The target is an ABC-2 type transport system ATP-binding protein from Anaerobranca.

Target sequence: MNKILDISNLKFSYNKDKEIFSNFSLSIKEREKIFLNGPNGSGKTTLFKIMTNIIENDSLTYNLYFKGKNCNFNQIKKSFIYIPDKTYLLEPISGYKNIEFFKLLWKEDDNYYKIVYNLCEAFNLENSLKELVENFSLGMKQKLFLATLLARKGDVILLDEPYNNLDASSREFLTNYLIKERKEAFILASHTLPENISFDKIINL

Starting antibody Fv, with heavy and light chains each numbered sequentially: VH: QVQLVQSGAEVKKPGESVKVSCKASGYNFTRSFIHWVRQAPGQGLEWMGWIAPLYNFTQYNEKFKGRVTITADKSTSTAYMELSSLRSEDTAVYYCARLYDFGLYWGQGTTVTVSS VL: DIQMTQSPSSLSASVGDRVTITCKASQNIEEFVAWYQQKPGKAPKLLISSFGRLQSGVPSRFSGSGSGTDFTLTISSLQPEDFATYFCQQQFIYPYTFGQGTKVEIK

Co-folded model of the target and the binder:
């Protein structure tokens, strides 16, 4: 498996009194399954926000290679499929119109719809997509949002607590989907270690 | 109560820019849409664009050829529409509107007059 | 762009008349059409949202129908407060275009 991403000497703090990373390094190989372990406040979400260029300030320094080229996170942010720990749906419109919005937002082709609708069917959402998202349960919002994000094209999947609000069958489906259907490398941050994933690497923060 | 309150009337000269504000209240501004529509005197309604504030993501009517910029400030629940390189043909009432369930709910409008 | 063509551009009618305004789309827009009423000096008011949904507080004499390319707003018994300009709008694909308007005047 070829190395696709190499972060070295990552240093970051929110302010001068709270350093989150002093000298962090991470490499990712193609198809690698990575578990990101650590207590709340250890920097898991911060790392994902740095990688996706949501966080960019003067205290952030690092060396980055992506597919053999020296670069920065702003240049490669679209290569990450980021599943954040909260849902960010447009509530006064239907599930169908949220899907249309995200296709437009991410500039995806029509195959995006096929992938999203298949995931929605697997999550038993297909009959709810005509309803306004403001009327969805937290579980329904999580399932829809996962489907819209996982249908994106990218090279690495970053998952921050993706199992929250999911019932047991949906957690099992998501785990099997990541292992059996996806070819991208992924980093999973979760409070519980899923039974069905054999991780290639564990990163302790 | 849902409200959209727009800034006051403006008089401009050709070549200048105008920025109209739209302050929203009574609903989830961040997770919604704001549309902008204008109406020239004695004319119909012309859709200019929309913004989804949650994503800071916009779509524009290409007719304006990059002259329109729509922005949102989530902390104040306020949307803005800026129209640059004004022409006399841009004299119109400018409306903001919120989208809910495939319908628009309009602010009071802002009259912009472009004259030399 | 999807062109929305309203007819007639104006009409005169008496109180109690049945009024019909049509709107034709240049391509199939399914049922994604909304209808607005506008009185002089006022912002447009939503009457009927997509799928023919009558808005809260709008009198039941207003109705919207049609799908595909041909759409109709009907006022079953015209009232004095209904003299206004009426617009259709498609919300199928951007730019979300409006019809040119239909002015309803008292005869």
């Amino acid at each position: 498996m070829n190395k696709i991403l190499d972060i070295s000497n990552l240093k970051f703090s929110y302010n001068k009194d709270k350093e989150i990373f002093s000298n962090f390094s991470l490499s990712i190989k193609e198809r690698e399954k990575i578990f990101l372990n650590g207590p709340n406040g250890s920097g898991k979400t911060t790392l994902f926000k740095i990688m996706t260029n949501i966080i960019e300030n003067d205290s952030l320094t690092y060396n980055l290679y992506f597919k053999g080229k020296n670069c920065n996170f702003n240049q490669i942010k679209k290569s990450f499929i980021y599943i954040p720990d909260k849902t960010y749906l447009l509530e006064p419109i239907s599930g169908y119109k949220n899907i249309e919005f995200f296709k437009l937002l991410w500039k995806e082709d029509d195959n995006y719809y096929k992938i999203v609708y298949n995931l929605c069917e697997a999550f038993n959402l297909e009959n709810s997509l005509k309803e306004l998202v403001e009327n969805f349960s937290l579980g329904m919002k999580q399932k829809l949002f996962l489907a819209t994000l996982l249908a994106r094209k990218g090279d690495v999947i970053l998952l921050d607590e993706p199992y929250n609000n999911l019932d047991a069958s949906s957690r099992e489906f998501l785990t099997n989907y990541l292992i059996k259907e996806r070819k991208e490398a992924f980093i999973l941050a979760s409070h519980t270690l899923p039974e069905n994933i054999s991780f290639d690497k564990i990163i302790n923060l | 109560q849902v409200q959209l309150v727009q800034s006051g009337a403006e008089v401009k000269k050709p070549g200048e820019s105008v920025k109209v504000s739209c302050k929203a209240s009574g609903y989830n501004f961040t997770r919604s849409f704001i549309h902008w529509v204008r109406q020239a005197p004695g004319q119909g309604l012309e859709w200019m664009g929309w913004i989804a504030p949650l994503y800071n993501f916009t779509q524009y009517n290409e007719k304006f050829k990059g002259r329109v910029t729509i922005t949102a400030d989530k902390s104040t629940s306020t949307a803005y529409m800026e129209l640059s390189s004004l022409r006399s043909e841009d004299t119109a009432v400018y409306y903001c509107a919120r989208l809910y369930d495939f319908g628009l709910y309009w602010g009071q409008g802002t009259t912009v007059t472009v004259s030399s | 762009d999807i062109q929305m063509t309203q007819s007639p551009s104006s009409l005169s009618a008496s109180v109690g008349d049945r009024v019909t305004i049509t709107c034709k789309a240049s391509q199939n827009i399914e049922e994604f059409v909304a209808w607005y009423q506008q009185k002089p000096g006022k912002a447009p008011k939503l009457l009927i949202s997509s799928f023919g949904r009558l808005q809260s507080g709008v009198p039941s004499r207003f109705s919207g129908s049609g799908s595909g390319t041909d759409f109709t707003l009907t006022i079953s018994s015209l009232q004095p407060e209904d003299f206004a300009t009426y617009f259709c709008q498609q919300q199928f694909i951007y730019p979300y275009t409006f019809g040119q308007g239909t002015k309803v005047e008292i005869k």

The structures and binding effects described here may be plausible, but all are computed predictions, not measurements.

## Design 1

Heavy F33 rests against target L90, I93 and F101. How does heavy F33N affect the predicted favourability of binding?

It drops sharply, and no reliable pose emerges. A small polar amide probably suits this hydrophobic patch poorly. The starting design remains the parent.

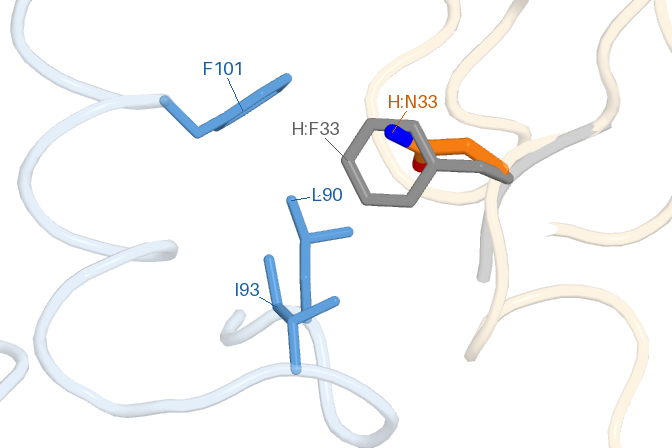
Heavy F33N, overlaid on the parent's pose near target L90, I93 and F101, with the old side chain gray, the new one orange and target residues blue. Only one of the repeated predictions is pictured each time, with dashes for its possible hydrogen bonds; only those that persist from model to model count as bonds in the text.

## Design 2

Heavy Y55 hydrogen-bonds to the target Y88 backbone and lies against F101, F102 and L105. Heavy Y100 touches target P92 and L132 and hydrogen-bonds to E134, while light F92 grazes target K97. How does predicted binding shift, if at all, with heavy Y55L/Y100D and light F92R?

It shifts far downward, leaving no dependable pose. Leucine cannot supply the tyrosine's hydrogen bond, and both new charges could meet like charges, but their effects cannot be separated.

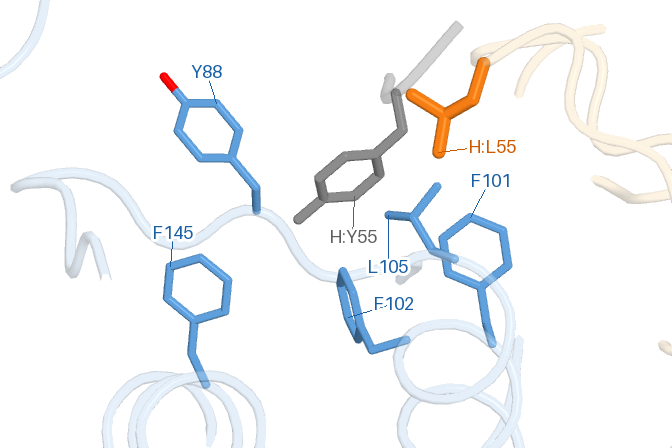
Heavy Y55L with target Y88, F101, F102, L105 and F145.

## Design 3

Heavy F57 covers target F101, L104 and L105, and heavy Y100 meets target P92, L132 and E134. Would heavy F57L/Y100L be expected to help or hurt the interaction?

It hurts badly, and the model cannot place the binder with confidence. Leucine is hydrophobic but lacks a ring's broad face, which may matter at either site.

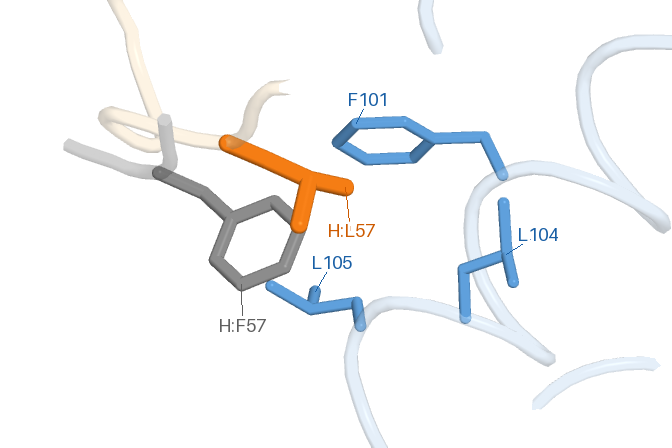
Heavy F57L with target F101, L104 and L105.

## Design 4

The parent still has heavy F57 on target F101, L104 and L105, and heavy Y100 by target P92, L132 and E134. Does heavy F57M/Y100N make a better predicted binder?

No, a much worse one, again with an uncertain pose. Flexible methionine may be a poor substitute for the ring, though the change at heavy 100 could equally be responsible.

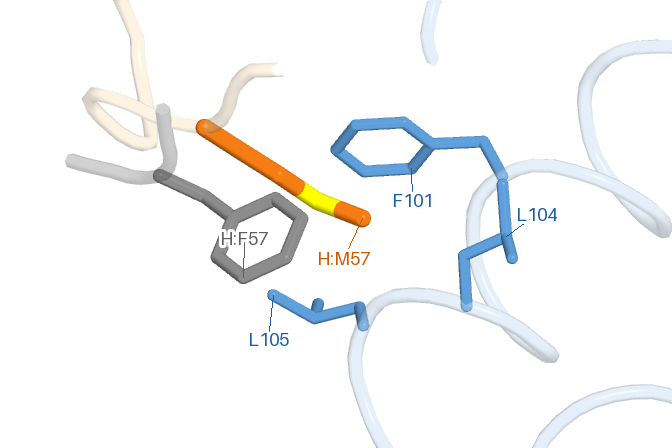
Heavy F57M with target F101, L104 and L105.

## Design 5

Heavy F33 sits on target L90, I93 and F101. What does heavy F33M do to the computed favourability of binding?

It goes up, and this design becomes the parent. Methionine keeps only the L90 contact, but heavy A52 now reaches target L90, heavy F102 reaches target K130, and light F51 reaches target Y96. Unlike asparagine, methionine remains hydrophobic, and its flexibility may let neighbouring loops settle closer.

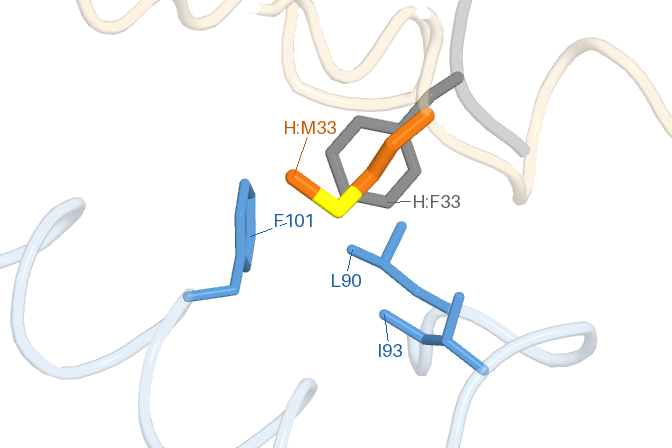
Heavy F33M with target L90, I93 and F101.

## Design 6

Heavy R31 hydrogen-bonds to the target backbone at L89 and E91, and also leans on and salt-bridges E91. Heavy A52 touches target L90 and F101. Which way, if any, does heavy R31K/A52G move predicted binding?

It moves far downward, with no trustworthy pose. Lysine keeps the charge without arginine's spread of hydrogen-bond donors, and glycine removes a methyl group from the hydrophobic patch. Either could be costly.

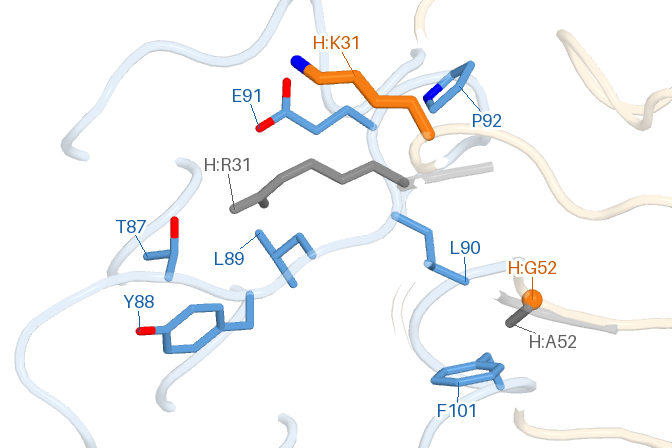
Heavy R31K/A52G, overlaid on the parent's pose along target T87 to P92 and F101.

## Design 7

Heavy A52 contacts target L90 and F101, while light I93 only brushes target E100. Would heavy A52V with light I93S help or hurt in the model?

Neither, really, so the parent stays. Valine holds the same contacts and serine still brushes E100, but heavy M33 and L54 lose target L90. The extra bulk may simply displace its neighbours.

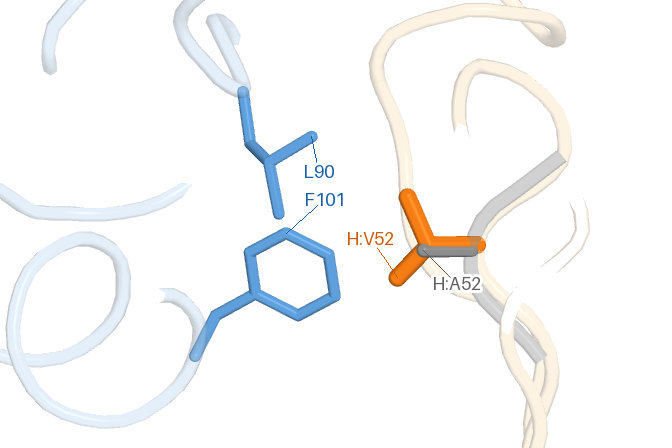
Heavy A52V with target L90 and F101.

## Design 8

Heavy L54 lies against target Y88 and L90, heavy D101 against target L132, and light F32 against target Y96. Is heavy L54A/D101T with light F32H predicted to be a better binder?

No, a far worse one. Threonine and histidine keep their partners, and heavy T101 adds a backbone hydrogen bond to target P92. Alanine, however, loses steady contact. Although heavy Y55 picks up target L90, heavy A52 leaves it, and heavy R31 loses its backbone bond to target E91. Shortening heavy 54 is a plausible but unisolated cause.

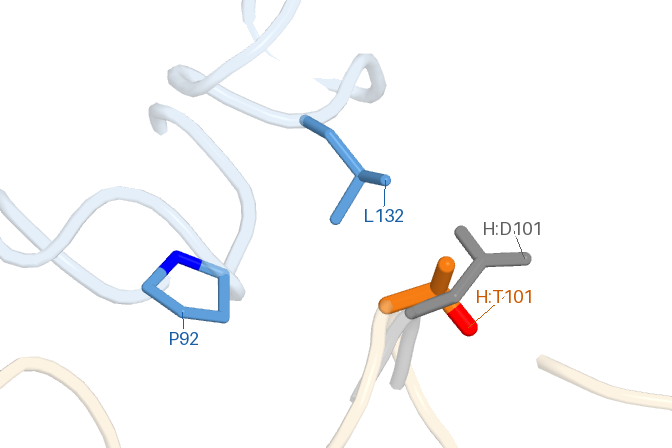
Heavy D101T with target P92 and L132.

## Design 9

Heavy Y100 rests on target P92 and L132 and hydrogen-bonds to E134. How does the predicted favourability of binding respond to heavy Y100E?

It goes down. Heavy M33 gains target I93, but the glutamate loses the ring's contacts and sits near target E134. In this pose, the like charges probably repel.

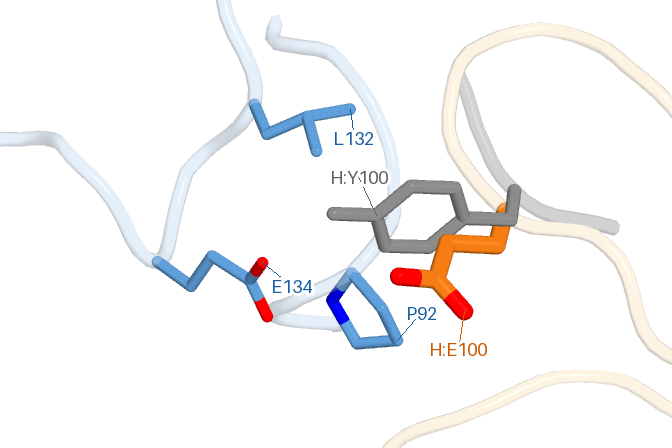
Heavy Y100E with target P92, L132 and E134.

## Design 10

Heavy Y100 meets target P92, L132 and E134, and light F32 touches target Y96. Light Y96 hydrogen-bonds to target K97 and E100 and rests against the latter. Can you tell how predicted binding shifts with heavy Y100E and light F32W/Y96R?

It shifts steeply downward, and the pose is unresolved. Arginine might pair with target E100, but it also brings positive charge toward K97. Its share of the loss is unknown.

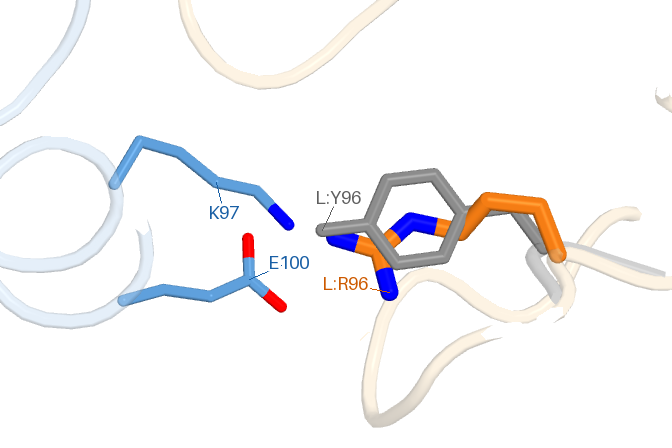
Light Y96R, overlaid on the parent's pose near target K97 and E100.

## Design 11

Heavy Y55 bonds to the target Y88 backbone and contacts F101, F102 and L105, while heavy D101 touches target L132. Should heavy Y55I/D101W help or hurt, by prediction?

It hurts greatly. Isoleucine keeps F101 and L105 but loses F102 and the hydrogen bond, and tryptophan finds nothing beyond L132. Heavy R31 slips from target E91 toward P92, which heavy S32 leaves. As in design 2, an aliphatic residue seems unable to do both of the tyrosine's jobs.

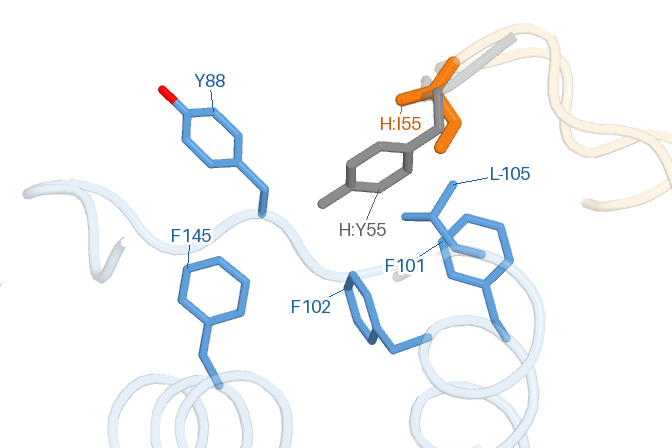
Heavy Y55I with target Y88, F101, F102, L105 and F145.

## Design 12

Heavy S32 touches target P92, heavy M33 touches target L90, and heavy L54 touches target Y88 and L90. Does heavy S32M/M33V/L54N improve the modelled binder?

No, it is much worse. Heavy M32 and N54 make no lasting contact, and valine moves to target I93. Heavy R31 loses its bonds to the target L89 and E91 backbone, and heavy W50 loses target L104. The grip on the target loop appears to loosen, though no single change can be blamed.

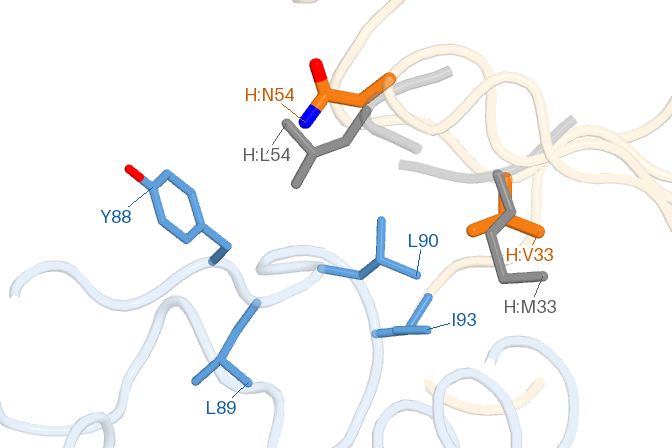
Heavy M33V/L54N with target Y88, L89, L90 and I93.

## Design 13

Heavy R31 holds the target L89 and E91 backbone and salt-bridges E91, while heavy Q59 rests on target L104. How is the computed favourability of binding affected by heavy R31Q/Q59N?

It is essentially unaffected, and the parent stays. Glutamine bonds to the E91 backbone and touches E91 and P92, while asparagine hardly reaches L104. Heavy S32, A52 and L54 lose some contact, but heavy D101 gains a backbone bond to target P92. The salt bridge therefore seems dispensable here.

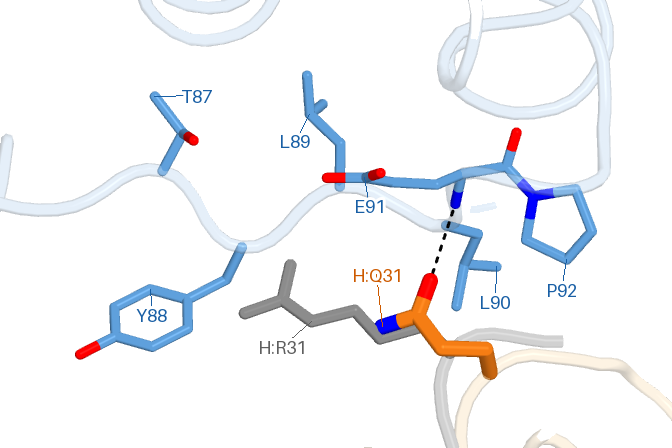
Heavy R31Q along target T87 to P92.

## Design 14

Heavy Y100 contacts target P92, L132 and E134, whereas heavy L104 and light E30 have no steady partners on the target. How, if at all, does predicted binding shift with heavy Y100E/L104G and light E30K?

It shifts upward, giving a new parent. The glutamate now lies against target K97 instead of near E134. Heavy M33 gains target I93, while heavy W50, L99 and F102 lose target L104, I93 and S94, respectively.

Since heavy Y100E alone is unfavourable, its companions evidently matter, although neither settles on the target. Glycine may let the heavy CDR3 loop rearrange, but the contacts do not establish this.

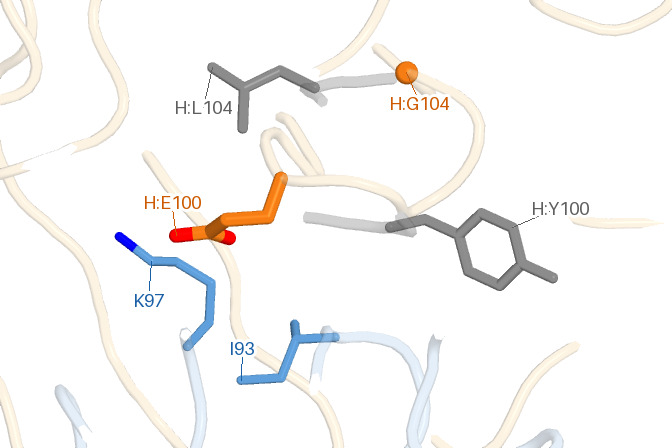
Heavy Y100E/L104G near target I93 and K97, with the old binder overlaid on the new pose.

## Design 15

Light F32 now rests on target Y96 and K97, and light I93 skims target E100. Would light F32W/I93S help or hurt the predicted interaction?

It helps, and both changes carry forward. Tryptophan keeps both partners, while serine makes no steady contact. Heavy E100 gains target I93, and light F51 loses target Y96. The larger ring may cover the tyrosine and the lysine's hydrocarbon stem better, but neither change is tested alone.

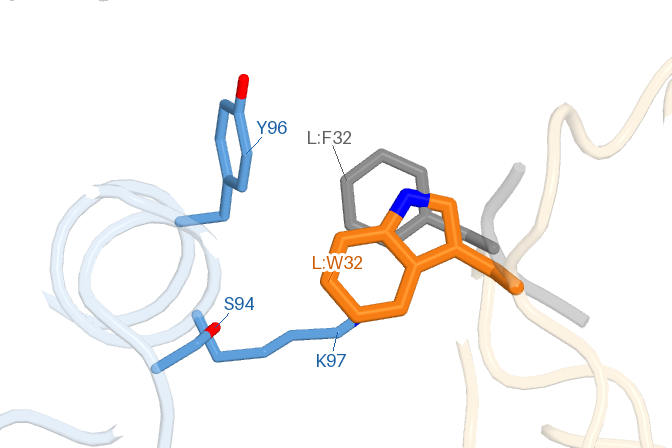
Light F32W with target S94, Y96 and K97.

## Design 16

Light R53 hydrogen-bonds to the target K130 backbone and salt-bridges E131. Does light R53K make a better predicted binder?

No, it is about the same, so arginine stays. Lysine keeps the salt bridge and loses the backbone bond, suggesting that this bond adds little.

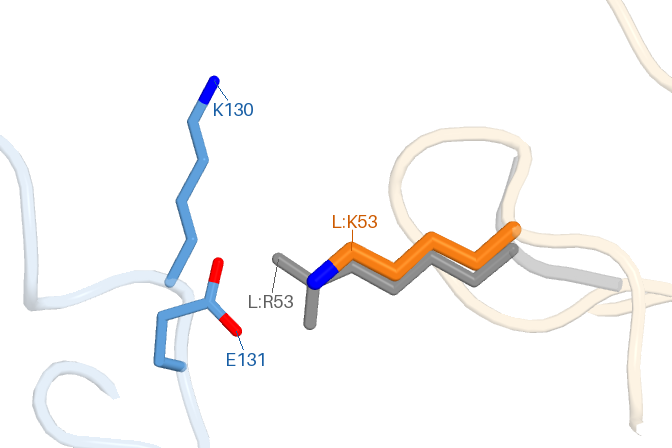
Light R53K with target K130 and E131.

## What the predictions favor

Design 15 is the best overall, carrying heavy F33M/Y100E/L104G and light E30K/F32W/I93S. It has a confidently modelled interface and is predicted to bind far better than the start.

Final sequence: VH: QVQLVQSGAEVKKPGESVKVSCKASGYNFTRSMIHWVRQAPGQGLEWMGWIAPLYNFTQYNEKFKGRVTITADKSTSTAYMELSSLRSEDTAVYYCARLEDFGGYWGQGTTVTVSS VL: DIQMTQSPSSLSASVGDRVTITCKASQNIKEWVAWYQQKPGKAPKLLISSFGRLQSGVPSRFSGSGSGTDFTLTISSLQPEDFATYFCQQQFSYPYTFGQGTKVEIK

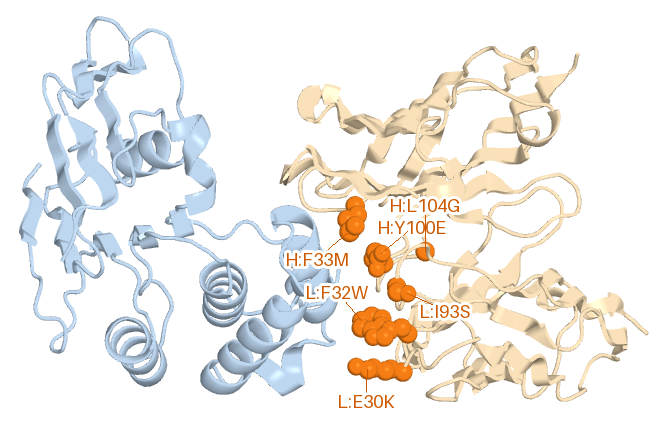
The final complex, with the target pale blue, the binder pale orange and side chains that differ from the start as orange spheres.

The predictions favor hydrophobic coverage of target Y88, L90, I93, F101, F102, L104 and L105. This comes from flexible methionine at heavy 33, a small residue at heavy 52, leucine at heavy 54 and aromatics at heavy 50, 55 and 57. Heavy Y55 also bonds to the target backbone, as does heavy R31, where glutamine appears tolerable.

Around target Y96 and K97, they favor a large ring at light 32 and the hydrogen-bonding tyrosine at light 96. Target E131 pairs with either arginine or lysine at light 53.

They disfavor asparagine at heavy 33 and an acid close to target E134. Glutamate at heavy 100 is favored only alongside heavy L104G and light E30K. Replacing heavy L54, Y55, F57 or light Y96 looks risky, although that evidence comes entirely from combined changes.